Student: The target is a DinB family protein from Actinomycetes, possibly a single domain of it: MSTDLDLAVALLRATPTHENRPEAQLRGWASIALAYGDELAAAPDDEDVRIVERDGGVRDGELLLAEYRRATVTLYRDALARMEKLAARRGWPVTSDGLRKAAVAHELAHHRLDVRELNRRLGHTAARLGPFRLRGHVAGADEIVAHRFAHHRSGLGVSPLRLTAALAEGNR

The starting design is an 81-residue minibinder: MTEEQAERLLKLLKRKIERRIKETKDLKALLKELETFISFLERAYRIFKSPKFAKEIVKYYKKYNKIKPGLSHQWLIDLNQ

In silico complex, binder last:
């Protein structure tokens, strides 16, 4: 059974810029991103957001579960229902309320995380110009942080990383 | 791919991305296009270690970082894998 670390590595590997990177490098980055998510989840959260629900998340070739804009989290109930149905087929303990909490937390994590601090922890050198090193972006790392944060804050019985990976497989 | 081929491709892709930066109103699409272009730059830099590619990486990361904070955050799943 895959761990969340394994799933986070798979998320990074699926990103084109990482296709040729050593497995150990991706595992190191994934571990750092998960740990940052743990730290963010342990901190107090006093930010108020407006929550609205609508349809329109089921789209051609993709599912939009949630979106944050202008202090508002929009939950797409049609797309969330797809994830609930998958979880039910797998016998996974995912409630509607738990999933909604996870979706709100996932979006708030993106708002709360400090991209410069994440990049500092990841330590990715994208290039060198003489004695100077350019700190690069690690595509996908912020998503790992958000999934981990959402797991902690929702208390879901199955991690958002696992739910996302299962839904993306689209088997059958 | 030779370094000369990569430099020719850089010129072509750079012209394309600069045109898109001027034209597009869809910042989400532009951000994805920038990610793809930066991926090419990083790959070329890893292979050739040329300062030319390093300078382009610096330039386009600056443009990327200017755009990304203004976008909505999403939990989005690609079903086509």

Where do they meet?

Tutor: The binder's second and third helices lie against target loops and the strand around A127. A short binder strand pairs with target L63 to A66, setting binder W75 among the target's helices. All structures and outcomes here are computed, not measured.

Student: Suppose K68D, H73Q and L79F were present. Would this become a poorer binder?

Tutor: Yes, a poorer one is predicted, so the start remains the running best. No reliable pose emerges. Binder K68 had a salt bridge with target D142, which aspartate might repel, but the changes beside target H110 at 73 and target L63 at 79 could also matter.

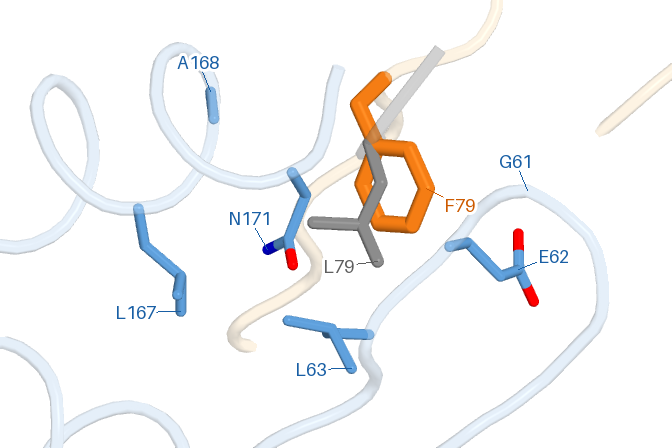
L79F near target G61, E62 and L63, with the old side chain gray, the new one orange and target residues blue. The close-ups each come from a single predicted structure, whose polar contacts are dashed; only those that persist from model to model count as bonds in the text.

Student: Is H73P something I'd regret ordering, binding-wise?

Tutor: No, predicted binding improves, making this the running best. Proline keeps the histidine's backbone hydrogen bond with target Y68 and still rests against Y68 and H110. Unchanged contacts don't explain the gain, though proline may stiffen the loop leading into the binder's strand.

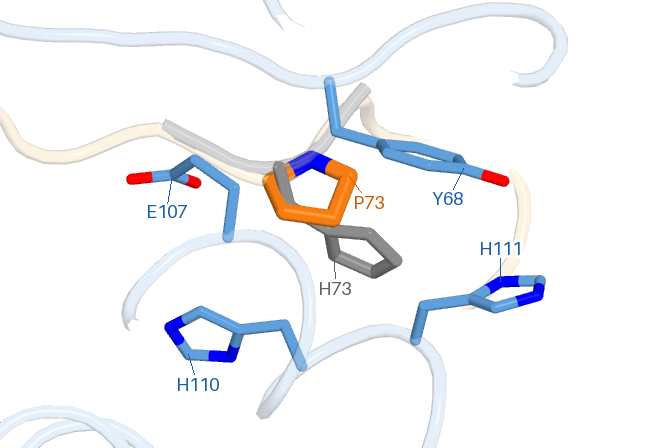
H73P beside target Y68 and H110.

Student: How would binding shift with E42L and Y64F?

Tutor: It is predicted to weaken greatly, with no trustworthy pose. Binder E42 had a salt bridge with target R21 and a hydrogen bond to H124, while binder Y64 hydrogen-bonded to target H137. Both mutations remove polar groups, so either could be responsible.

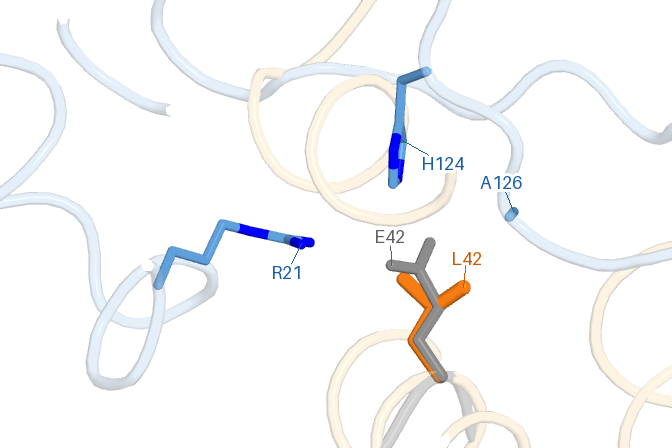
E42L laid onto the earlier pose, near target R21, H124 and A126.

Student: Suppose Y61W and L79E were present. Would binding suffer?

Tutor: Yes, the prediction is worse. Tryptophan still touches target H137 but loses tyrosine's hydrogen bond to that backbone and its contact with G136. Binder K68 also leaves H137. Glutamate at 79 adds a salt bridge to target R82 and a hydrogen bond to N171, yet the pair falls short.

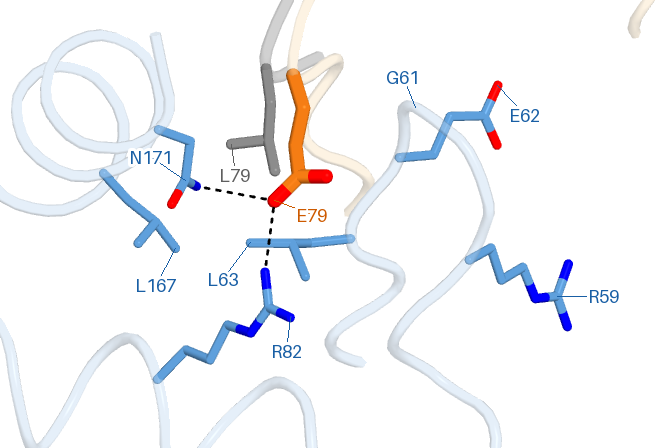
L79E near target L63, R82 and N171.

Student: Would I regret ordering E42K, Q74R and D78E?

Tutor: Probably, since predicted binding gets much worse. The complex can't be placed with confidence. Lysine would put positive charge beside target R21, a plausible cause. However, binder Q74 had hydrogen-bonded to target E67, and D78 grazed target E62, so blame stays uncertain.

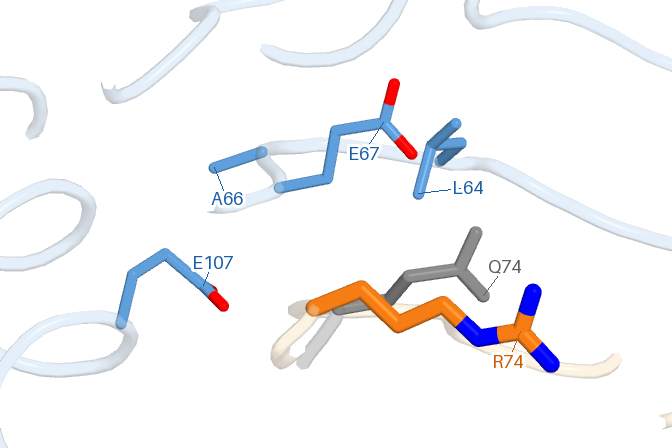
Q74R near target L64, E67 and E107.

Student: How would binding shift with T36V and V58A?

Tutor: It is expected to strengthen, and both join the running best. Valine at 36 meets target P16, where threonine had no lasting contact. Alanine at 58 still reaches target L134, although binder K55 slips off target L129. The added nonpolar contact may help, but neither mutation is tested alone.

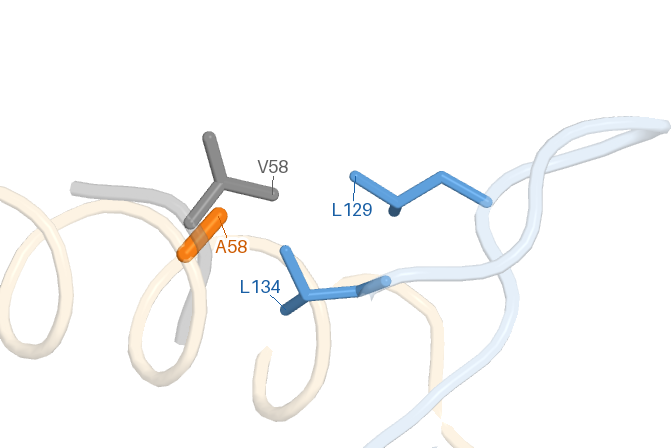
V58A beside target L129 and L134.

Student: Suppose E42N were present by itself. Would the binder be poorer?

Tutor: Yes, far poorer by prediction, with no dependable pose. Glutamate engaged target R21, H124 and A126. Asparagine is polar but shorter and neutral, which suggests that polarity cannot substitute for charge and reach.

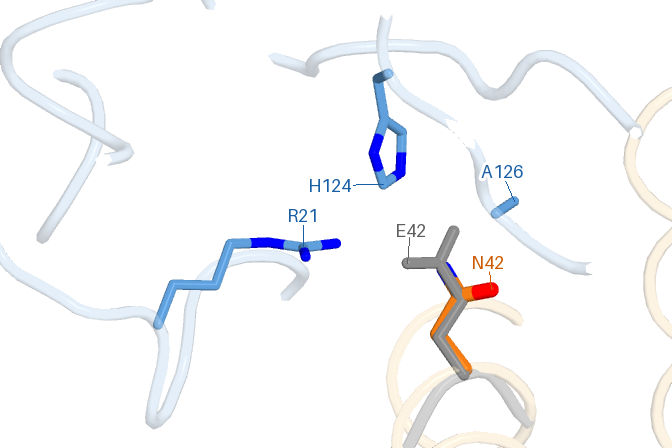
E42N laid onto the earlier pose, near target R21, H124 and A126.

Student: Is S39G one I'd regret?

Tutor: No, modelled binding improves, and the mutation is kept. Serine hydrogen-bonded to the backbone of target P16 and leaned on T17, whereas glycine only brushes T17. Lost contacts don't explain a gain, but the helix may sit more easily against this loop.

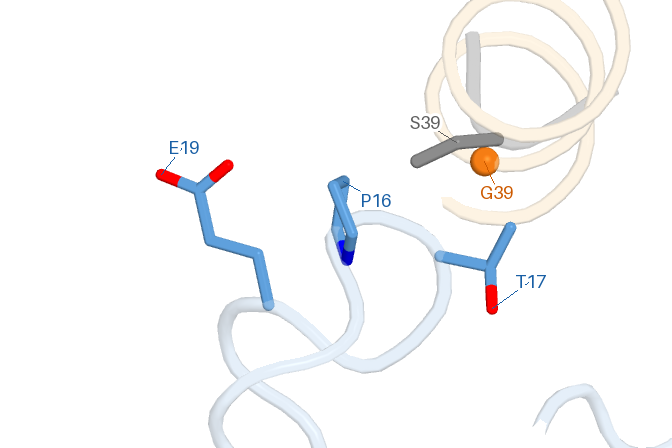
S39G beside target P16, T17 and E19.

Student: How would binding respond to K28R and R46N?

Tutor: It is predicted to strengthen, so both carry forward. Position 28 loses its salt bridge with target E62, and neither new residue holds a steady contact. But binder R46 had sat near the likewise positive target R21, so relieved repulsion is a reasonable guess. Binder E35 also gains a backbone hydrogen bond to target T17 and contact with A139.

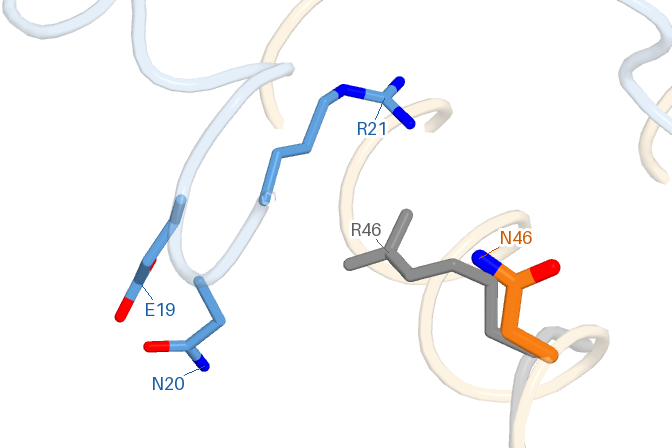
R46N near target E19, N20 and R21.

Student: Suppose E35R, A54L and L76Y were present. Would binding be poorer?

Tutor: Yes, much poorer in the prediction, and no convincing pose appears. Binder E35 lay by target T17 and A139, A54 against L129, and L76 against E62 and L64. Every replacement is larger, so crowding is possible, though I can't say where.

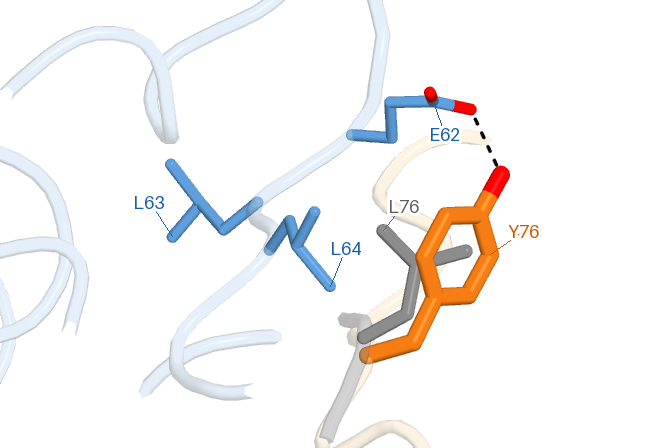
L76Y near target E62, L63 and L64.

Student: Would I regret R43K, Y61W and I77A?

Tutor: Probably, as computed binding drops sharply. Lysine loses arginine's salt bridge with target E19, and tryptophan again lacks the hydrogen bond to target H137. Alanine keeps the backbone pairing with target L63 but gives up isoleucine's contacts with L65, T164, L167 and A168. Binder L79 picks up target L167, apparently without making up for these losses.

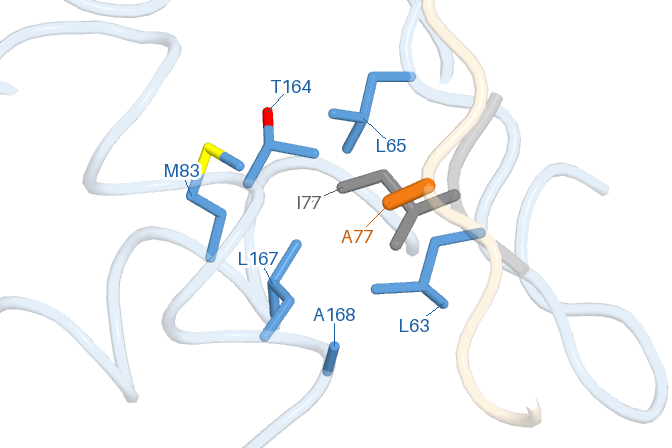
I77A near target L65, T164, L167 and A168.

Student: How would binding shift with E42Y?

Tutor: It is expected to weaken greatly. Tyrosine touches and hydrogen-bonds to target R21, but the salt bridge and the contacts with H124 and A126 vanish. Binder E35 and A58 lose their contacts too, while I38 gains target T17. Every replacement so far is consistent with position 42 needing glutamate's charge and fit.

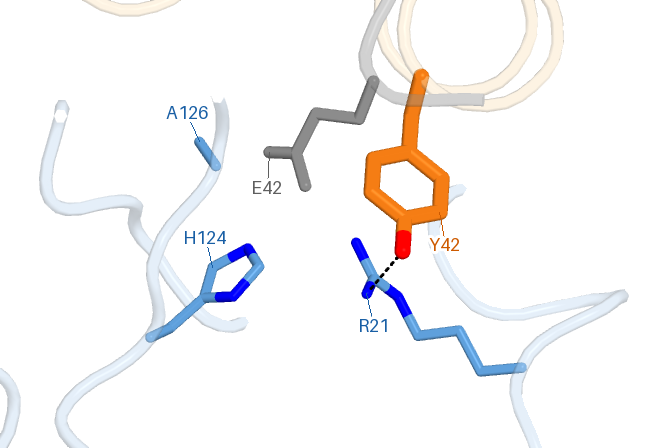
E42Y near target R21, H124 and A126.

Student: Suppose K55G, P73K and Q74E were present. Would binding suffer?

Tutor: Yes, it is predicted to weaken. Glycine abandons target L129, while lysine at 73 keeps proline's contacts. Glutamate at 74 trades a hydrogen bond to target E67 for a like charge beside it. That repulsion may hurt, as may a looser binder backbone.

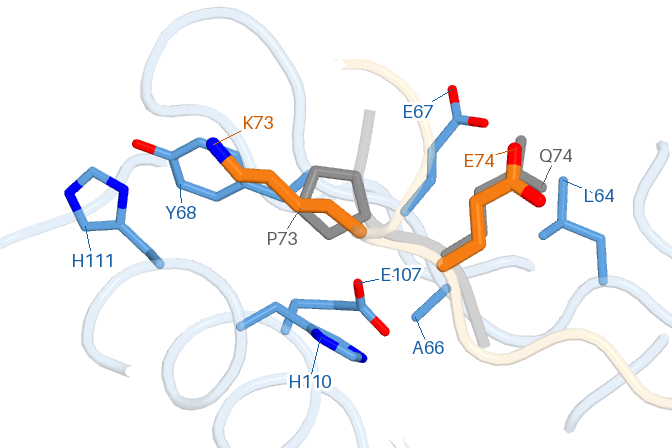
Q74E and P73K near target E67, Y68 and H110.

Student: Is A54R something I'd regret ordering?

Tutor: Probably, because modelled binding worsens. Arginine keeps alanine's contact with target L129 and adds A127, but binder A58 loses target L134. A long, charged side chain may nudge the helix off this greasy patch.

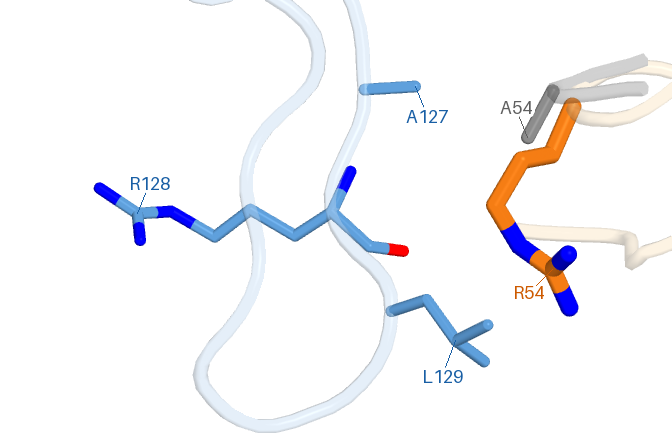
A54R beside target A127, R128 and L129.

Student: How would binding shift with N65G, P69E and Q74S?

Tutor: It is predicted to strengthen, giving a new running best. Glycine at 65 loses a hydrogen bond to target H137, and position 69 has no lasting contact either way. Serine at 74 drops the target L64 contact and E67 hydrogen bond, but still touches E67 and keeps the backbone bond to E107. Binder I57 and Y61 gain target A127 and A126, respectively, so the helix may settle better, though no single mutation earns the credit.

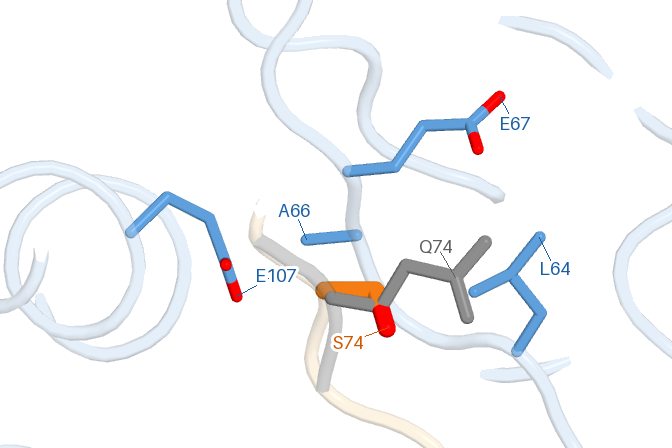
Q74S near target L64, E67 and E107.

Student: Which design comes out best overall?

Tutor: That variant, predicted to be far better than the start, with a confidently modelled interface: MTEEQAERLLKLLKRKIERRIKETKDLRALLKELEVFIGFLERAYNIFKSPKFAKEIAKYYKKYGKIKEGLSPSWLIDLNQ

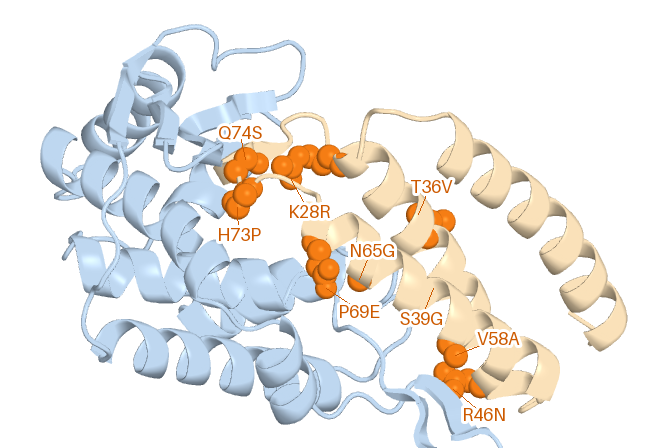
The final complex, with the target pale blue, the binder pale orange and side chains that differ from the start as orange spheres.

Student: What does this target want from a binder?

Tutor: The predictions favor glutamate at binder 42, facing target R21 and H124. They retain a paired strand with nonpolar I77 and with W75 nestled among target M83, H106 and P160, though W75 is never varied. Binder R43 and K68 supply positive charge for target E19 and D142, and Y61 bonds to H137, but these are changed only in groups.

Single mutations support proline at binder 73, glycine at 39 and alanine over arginine at 54. Grouped ones tentatively favor valine at 36, a neutral residue at 46 and serine at 74. Avoid replacing E42, and be wary of shrinking I77, adding bulk by target L129, or placing like charges beside target R21, E67 or D142.